# Mutating a minibinder against phage tail protein X

The target is bacterial phage tail protein X: MATKTYTTIQGDTWDGIAYKTIGSEYYMTDLIEANPAHRETVIFSAGVVLTIPEITTPTTTNLPPWKRVSS

The starting binder is: ENPYRYDMRGMSFREIKEMFDEMEDALDELKDRMHGKAEKLADKMEQLMDMLKDLLDNSDEENVSPYALRRMRGILMFMYIILMDIIDEINQ

Structure prediction before any mutation:
């Protein structure tokens, strides 16, 4: 199976790319984890090739660390 | 399985502002403990915070577009990821 990829345009962001390629910004963490070399990129230059992961099973939603109930 | 995914779908403009303020406060509380990589991550979070604040300042609850809300949620999600990375870096 060929890996699905996306080539960035100038001004792309993780949320926008996730929306365009996976269908929702909700999955941007999966997208970032598939491309760890770019984890800290805020705004992309054109021409960066990213791997687009297949989303197979949704994970359970976690609260932020500072909002988690102690238990 | 992605333990860092926080479900921000359906967050209102008001809820986004509240979360932004909470993350800003959380970052401020961590600043005295930041060093090395954590400081560099904080710079990225500040960049994201500036972007989100700009969107918030150019919108209000009555006039915010669905597109603007999606951008705000995405930026907020990225802030969440970076803040968790900072906390992990500080706590190792």
């Amino acid at each position: 199976m060929a890996t699905k990829t996306y080539t960035t345009i100038q001004g792309d962001t993780w949320d926008g790319i996730a929306y365009k390629t996976i269908g929702s910004e909700y999955y941007m963490t999966d997208l970032i984890e598939a491309n760890p070399a770019h984890r800290e990129t805020v705004i992309f230059s054109a021409g960066v090739v990213l791997t687009i992961p297949e989303i197979t099973t949704p994970t359970t939603t976690n609260l932020p660390p500072w909002k988690r109930v102690s238990s | 399985e992605n333990p860092y995914r926080y479900d921000m779908r359906g967050m209102s403009f008001r809820e986004i502002k509240e979360m932004f303020d909470e993350m800003e406060d959380a970052l401020d509380e961590l600043k005295d403990r930041m060093h090395g990589k954590a400081e560099k991550l904080a710079d990225k979070m500040e960049q994201l915070m500036d972007m989100l604040k700009d969107l918030l300042d150019n919108s209000d609850e009555e006039n915010v577009s669905p597109y603007a809300l999606r951008r705000m949620r995405g930026i907020l999600m990225f802030m969440y990821i970076i803040l968790m990375d900072i906390i992990d870096e500080i706590n190792q």

Every structure and every change in binding described here is a computed prediction, with nothing measured at the bench.

## The N-terminal loop and helix 3

What happens to binding with Tyr6→Ser + Phe78→Ile? In the starting binder, loop residue Tyr6 lies against target Asn62, Leu63 and Pro64, while Phe78 on helix 3 nestles among target Trp14, Met28, Ile32, Thr41 and Val42.

Result: Predicted binding drops sharply. No reliable bound arrangement emerges, perhaps because the smaller side chains cannot fill the space two rings leave. The starting design remains the incumbent, the best so far and the base for the next mutant.

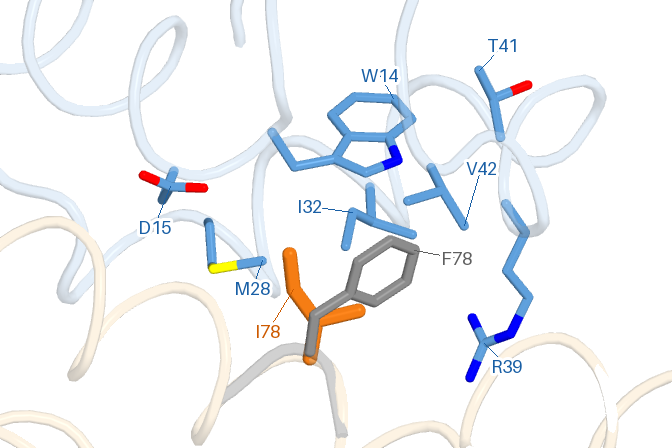
Phe78→Ile overlaid on the earlier pose near target Trp14, Met28 and Val42, with the old side chain gray, the new one orange and target residues blue. Each close-up shows one of several predicted models, with close polar atoms joined by dashes; the discussion ignores those that don't recur across predictions.

How does Glu22→Val + Gly74→Arg + Tyr80→Leu alter recognition? Glu22 on helix 1 forms a salt bridge with target Lys67. On helix 3, Gly74 grazes target Asp15, Glu25 and Met28, and Tyr80 rests on target Pro64, Pro65 and Trp66.

Result: Modelled recognition is far worse. The mutant cannot be placed with confidence. Arginine may be too large for the glycine's spot, though either other mutation could contribute.

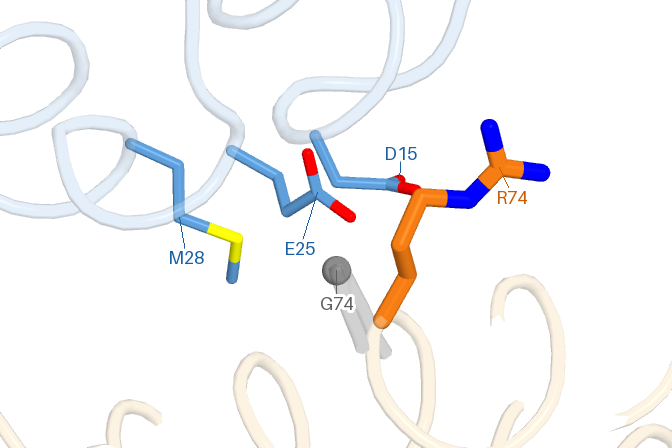
Gly74→Arg beside target Asp15, Glu25 and Met28.

What is the expected effect of Asn2→Leu + Arg9→Phe + Arg73→Met? In the binder's loop, Asn2 hydrogen-bonds to target Thr29 and Asp30, and Arg9 leans on target Tyr26. Arg73 on helix 3 brushes target Glu25.

Result: Little effect is expected, and the incumbent stays. Phe9 meets target Glu25 and Tyr26, while Leu2 and Met73 make no lasting contact. The binder shifts, its Arg70 gaining a salt bridge to target Glu25 as its Arg5 loses one to target Asp30, so gains and losses may cancel.

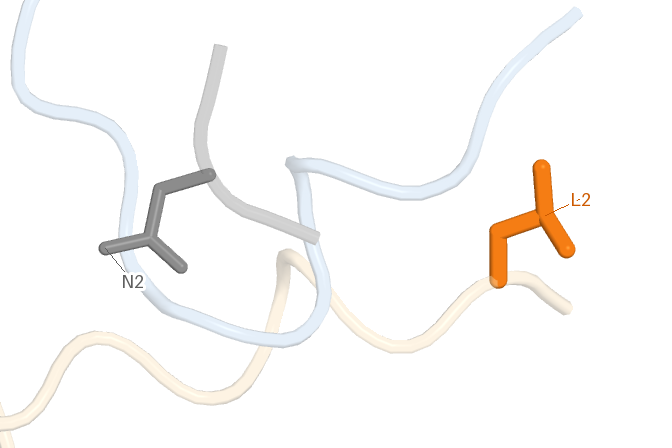
Asn2→Leu, with the old binder overlaid on the new pose and no target residue close enough to draw.

## Around target Glu40 and Trp14

What does Tyr4→Glu + Ala26→Lys + Lys40→Arg do to binding? Loop residue Tyr4 skims target Thr29 and Glu33, Ala26 on helix 1 touches target Trp66, and Lys40 on helix 2 has no regular partner.

Result: Predicted binding increases, making this mutant the incumbent. Arg40 forms a salt bridge with target Glu40, and binder Lys44 settles against target Val42. Glu4 and Lys26 hold no stable contact here, so helix 2 is a plausible but unproven source of the gain.

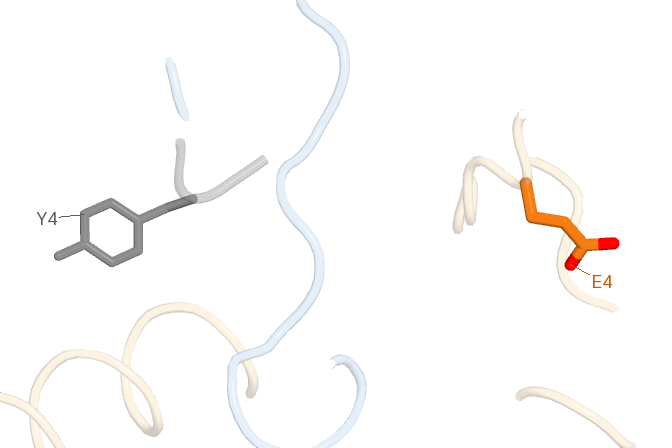
Tyr4→Glu, with the old binder overlaid on the new pose and no target residue within drawing range.

How does recognition respond to Pro3→Arg + Phe78→Tyr + Ile82→Met? Phe78 occupies the pocket around target Trp14, while Pro3 in the loop and Ile82 on helix 3 have no consistent contacts.

Result: Modelled recognition improves, and all three mutations carry forward. Tyr78 keeps the ring's packing and adds hydrogen bonds to target Trp14 and the backbone of target Arg39 and Thr41. Arg3 only grazes target Thr59, and Met82 target Arg39. A hydroxyl satisfying polar groups in a greasy pocket is the likeliest explanation, though it is not tested alone.

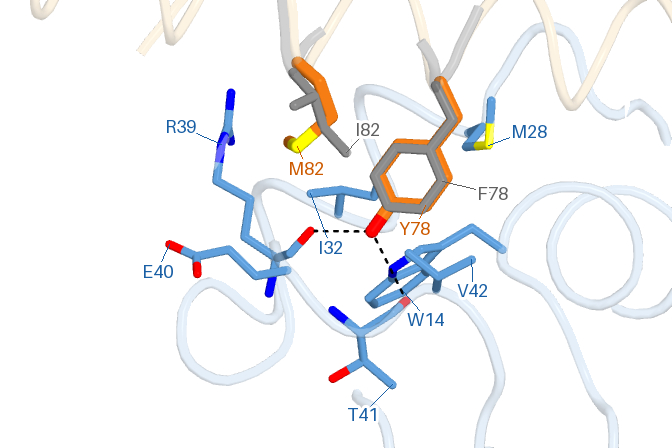
Phe78→Tyr + Ile82→Met among target Trp14, Met28, Arg39 and Thr41.

## Around target Tyr26 and Asp15

What should we expect from Arg9→Val + Lys26→Glu + Arg73→Gln? Arg9 contacts target Tyr26, Lys26 now rests on target Trp66, and Arg73 just reaches target Glu25.

Result: Binding is expected to diminish greatly. Val9 still touches target Tyr26, but Glu26 and Gln73 are disengaged, and binder Arg5 and Tyr6 lose some packing. Removing positive charge may also hurt against a surface bearing several acidic residues.

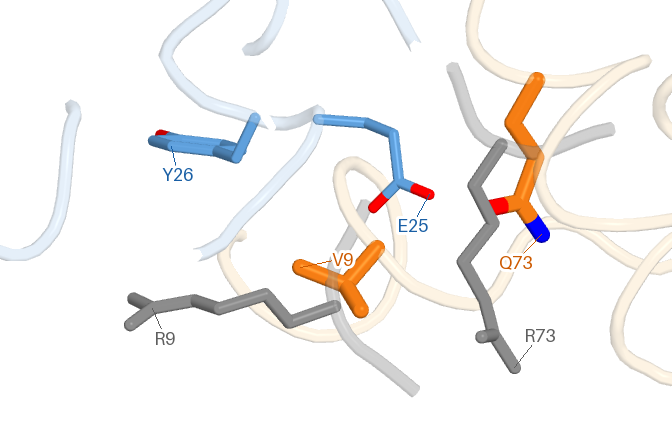
Arg9→Val + Arg73→Gln with target Glu25 and Tyr26.

What happens to binding with Gln47→Lys + Arg71→His + Arg73→His? Gln47 on helix 2 sits against target Val42, Arg71 on helix 3 pairs with target Asp15, and Arg73 skims target Glu25.

Result: Predicted binding decreases. Lys47 and His73 find no steady partner, and His71 offers target Asp15 a hydrogen bond in place of a salt bridge. A mostly neutral histidine probably suits that carboxylate less well.

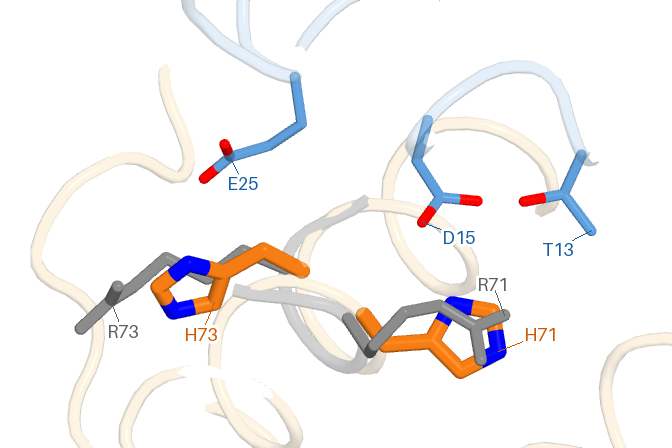
Arg71→His + Arg73→His with target Thr13, Asp15 and Glu25.

How does Tyr6→Phe + Arg9→Asn + Gln47→Glu change recognition? Tyr6 lies along target Thr61 to Pro64 and hydrogen-bonds to the backbone of target Asn62. Arg9 touches target Tyr26, and Gln47 target Val42.

Result: Recognition is predicted to worsen. Phe6 keeps only target Asn62 and Leu63, Asn9 stays on target Tyr26, and Glu47 hardly reaches target Val42. Binder Arg5 also loses a backbone hydrogen bond to target Thr61, suggesting that the missing hydroxyl may help position the loop.

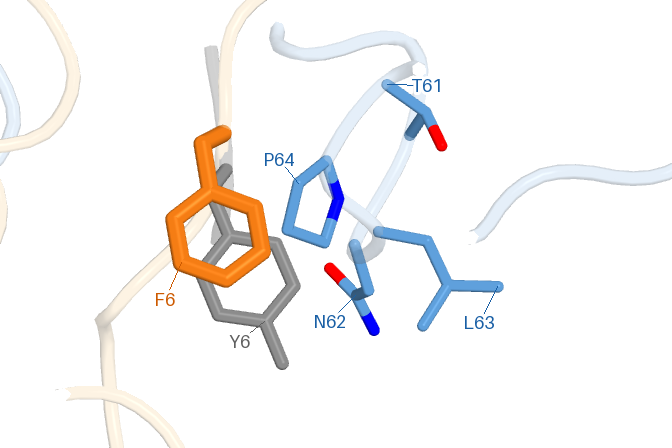
Tyr6→Phe against target Thr61, Asn62, Leu63 and Pro64.

## The salt bridges to target Lys67 and Asp30

What is the expected effect of Glu22→Asp + Leu41→Gly? Glu22 pairs with target Lys67, and Leu41 on helix 2 presses against target Glu40.

Result: The pair is expected to diminish binding. Asp22 preserves the salt bridge, but Gly41 loses its contact, even as binder Arg40 and Lys44 close in on target Glu40. Glycine is the likelier culprit, since it removes packing and tends to loosen helices.

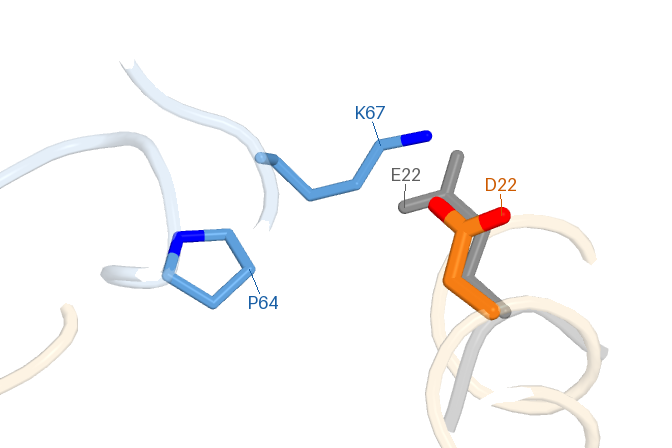
Glu22→Asp near target Pro64 and Lys67.

How does binding fare with Arg5→Met + Glu22→Leu + Arg70→Met? Loop residue Arg5 forms a salt bridge with target Asp30, touches target Tyr26 and Pro58, and hydrogen-bonds to the target backbone at Tyr26, Thr59 and Thr61. Glu22 pairs with target Lys67, and Arg70 on helix 3 lies on target Tyr19.

Result: Computed binding decreases. Met5 merely brushes target Asn62 and Leu22 disengages, while Met70 contacts target Tyr19 and Glu25. The added packing apparently cannot repay the lost polar interactions.

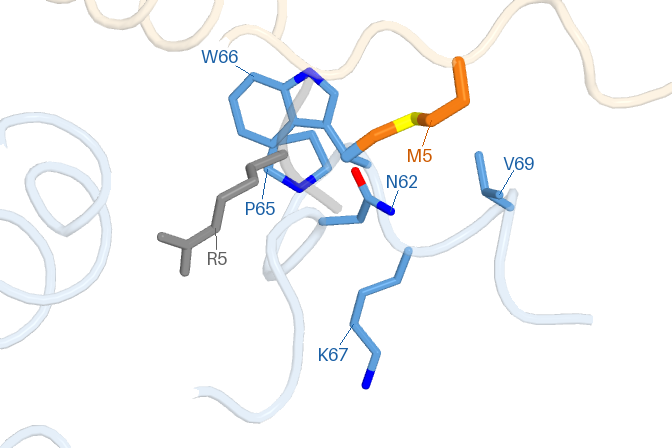
Arg5→Met near target Asn62, Pro65 and Trp66, with the old binder overlaid on the new pose.

## Along helices 2 and 3

How does Gly74→His + Met82→Trp alter recognition? Both sites on helix 3 make only glancing contact, Gly74 with target Asp15, Glu25 and Met28, and Met82 with target Arg39.

Result: Predicted recognition worsens severely. No trustworthy complex emerges, as with the earlier mutant carrying Gly74→Arg. Together they suggest that the helix sits too close to the target here for a bulky side chain, although neither isolates the position.

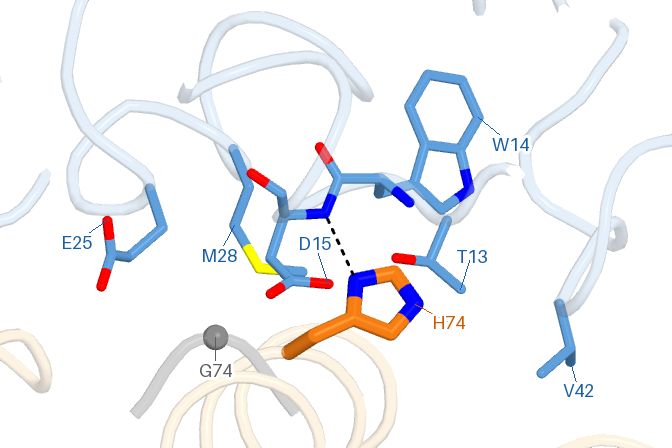
Gly74→His among target Trp14, Asp15, Glu25 and Met28.

What should Arg9→Gly + Lys26→Arg + Arg71→Pro do? Arg9 rests on target Tyr26, Lys26 on target Trp66, and Arg71 bridges to target Asp15.

Result: A large loss of binding is expected. The binder's placement is too uncertain to read contacts from. Proline removes the charge that pairs with target Asp15 and may distort helix 3, while glycine could slacken the loop.

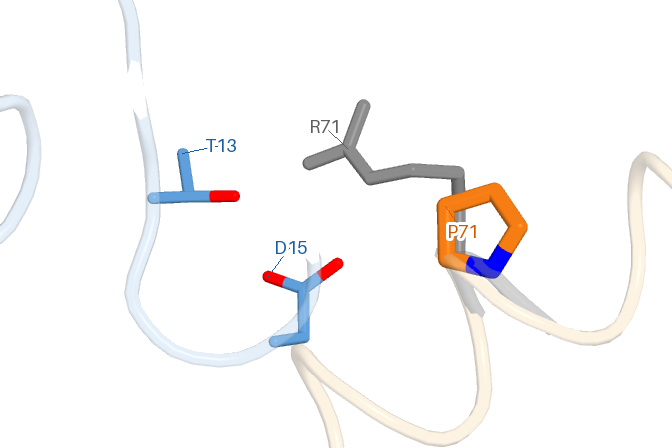
Arg71→Pro overlaid on the earlier pose beside target Thr13 and Asp15.

What happens to binding with Leu41→Ala + Leu48→Pro + Ile75→Leu? On helix 2, Leu41 meets target Glu40 and Leu48 target Val42. Ile75 on helix 3 grazes target Asp15.

Result: Modelled binding decreases. Pro48 still touches target Val42, but Ala41 and Leu75 lack lasting contacts. Binder Arg40 loses its salt bridge, and Tyr78 its hydrogen bond to target Thr41, perhaps because lost bulk and a proline unsettle helix 2.

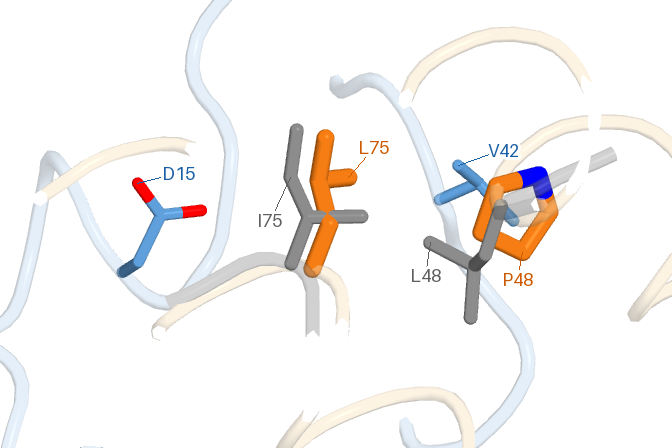
Leu48→Pro + Ile75→Leu with target Asp15 and Val42.

## The binder's loops and the rim of the interface

How does recognition respond to Arg5→Tyr + Arg9→Ile? Both arginines lie against target Tyr26, and Arg5 also ties the loop to target Asp30, Pro58, Thr59 and Thr61.

Result: Recognition is predicted to worsen. Tyr5 has no stable contact and Ile9 scarcely reaches target Tyr26. The binder shifts, and its Tyr6 and Ile81 lose packing, so the disturbance seems to spread beyond the mutated sites.

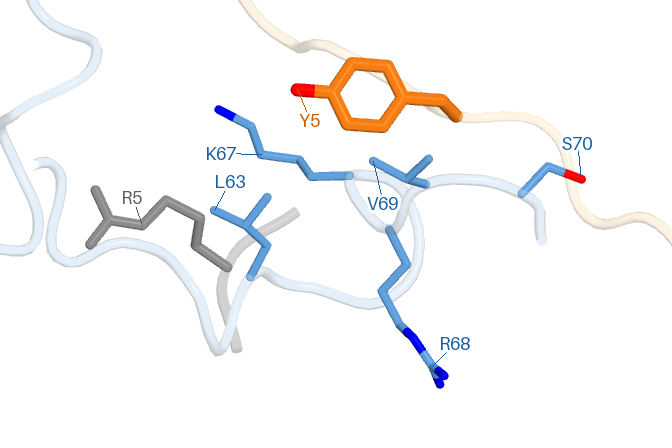
Arg5→Tyr near target Leu63, Lys67 and Arg68, with the old binder overlaid on the new pose.

What is the expected effect of Arg5→Val + Met19→Phe + Met77→Leu? Arg5 holds the same network, Met19 on helix 1 touches target Pro64, and Met77 on helix 3 lies against target Tyr26 and Met28.

Result: Essentially no effect is expected, so the incumbent stands. Val5 gives up the network, Leu77 keeps methionine's partners, and Phe19 reaches target Trp66 as well as Pro64. The aromatic packing may offset the loss, or Arg5 may matter less than its contacts imply.

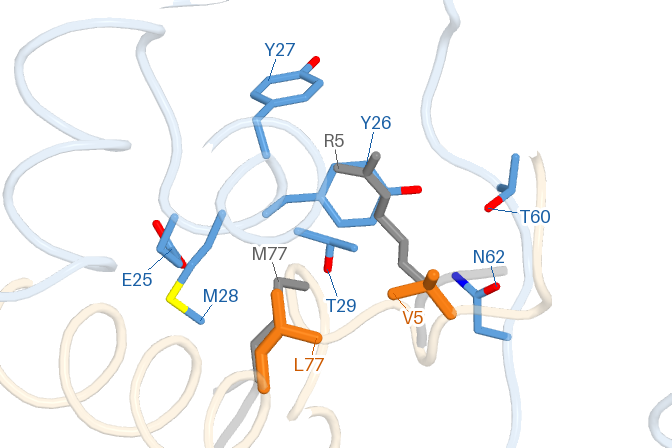
Arg5→Val + Met77→Leu with target Tyr26, Met28, Thr29 and Asn62.

What does Glu1→Ser + Glu62→Lys do to binding? Both glutamates sit in binder loops without any persistent target contact.

Result: Predicted binding increases, and this mutant becomes the incumbent. Neither new residue engages the target, so direct contacts do not explain the gain. A less negative binder might suit the target's acidic patches at longer range.

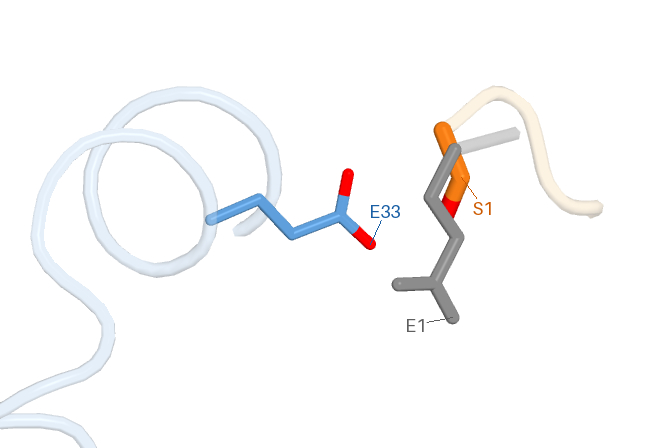
Glu1→Ser with target Glu33.

How does Phe13→Tyr + Glu24→Lys + Lys44→Pro change recognition? Phe13 and Glu24 on helix 1 have no regular target partner, while Lys44 on helix 2 leans on target Val42.

Result: Modelled recognition is about the same, and the mutations are not kept. Tyr13 and Lys24 remain disengaged, and Pro44 skims target Glu40 and Val42. Binder Met51 picks up target Ile43, which may compensate.

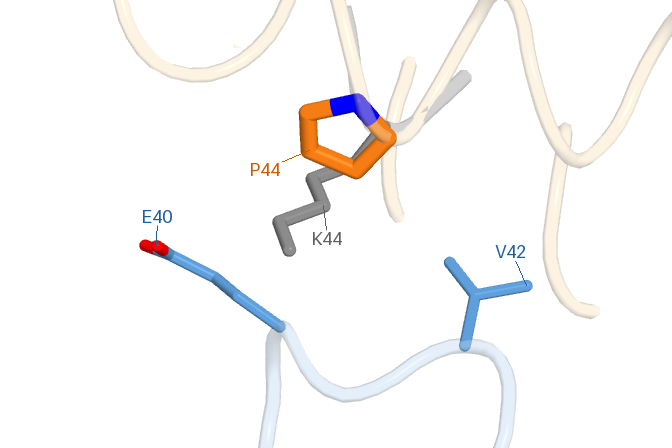
Lys44→Pro near target Glu40 and Val42, with the old binder overlaid on the new pose.

What should we expect from Arg3→Pro + Glu4→Tyr + Glu22→Met? In the incumbent, Arg3 sits near the like-charged target Arg39, Glu4 touches target Thr59 and pairs with target Arg68, and Glu22 pairs with target Lys67.

Result: Binding is expected to diminish. None of the new residues holds a contact, and binder Arg5 loses its grip on target Pro58, Thr59 and Thr61. The lost salt bridges and loop contacts probably outweigh any relief from repulsion.

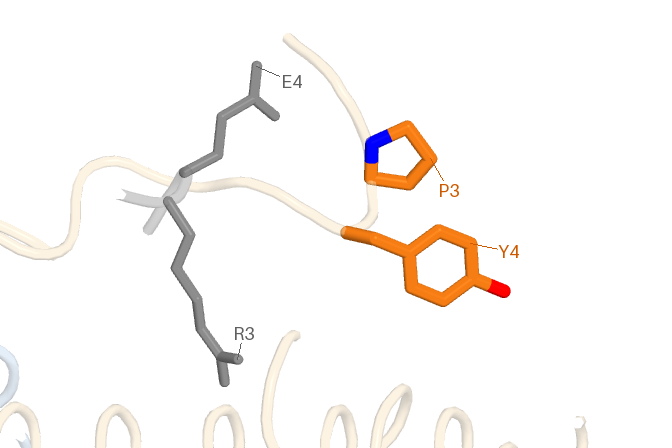
Arg3→Pro + Glu4→Tyr, with the old binder overlaid on the new pose and no target residue near enough to show.

## What this target wants from a binder

The best design carries Glu1→Ser + Pro3→Arg + Tyr4→Glu + Ala26→Lys + Lys40→Arg + Glu62→Lys + Phe78→Tyr + Ile82→Met. Its predicted binding is far better than the starting binder's, and its interface is modelled with confidence.

Its sequence is: SNRERYDMRGMSFREIKEMFDEMEDKLDELKDRMHGKAERLADKMEQLMDMLKDLLDNSDEKNVSPYALRRMRGILMYMYIMLMDIIDEINQ

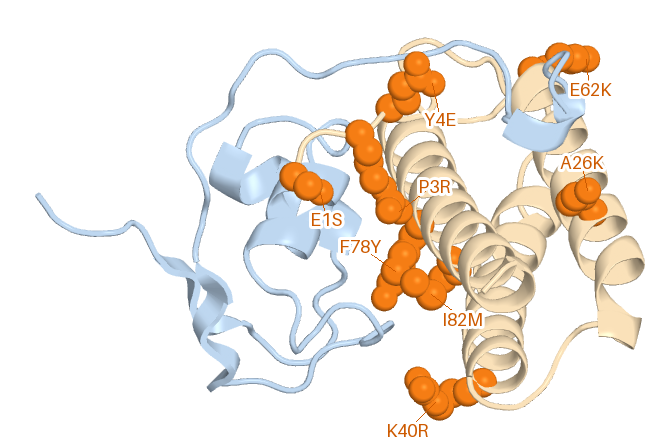
The final complex, with the target pale blue, the binder pale orange and side chains that differ from the start as orange spheres.

Because mutations always come in groups, each preference is an inference. On helix 3, the predictions favor tyrosine at 78, its ring in the pocket around target Trp14 and its hydroxyl reaching the target backbone. They also favor glycine at 74, arginine at 71 for target Asp15, and a hydrophobic residue at 77. Binder Tyr80, Leu83, Met84 and Ile87 cover target Pro65 and Trp66.

On the other helices, the predictions favor Arg40 and Leu41 against target Glu40, Gln47 and Leu48 against target Val42, and Glu22 opposite target Lys67. In the loop, they favor Tyr6 along target Thr61 to Pro64 and Glu4 near target Arg68. Binder Arg5 is well connected, though valine is tolerated alongside Phe19 and Leu77.

The predictions argue against bulk at binder position 74, shrinking the rings at 6 and 78 together, trimming Leu41, proline at 48 or 71, and trading salt bridges for greasy side chains.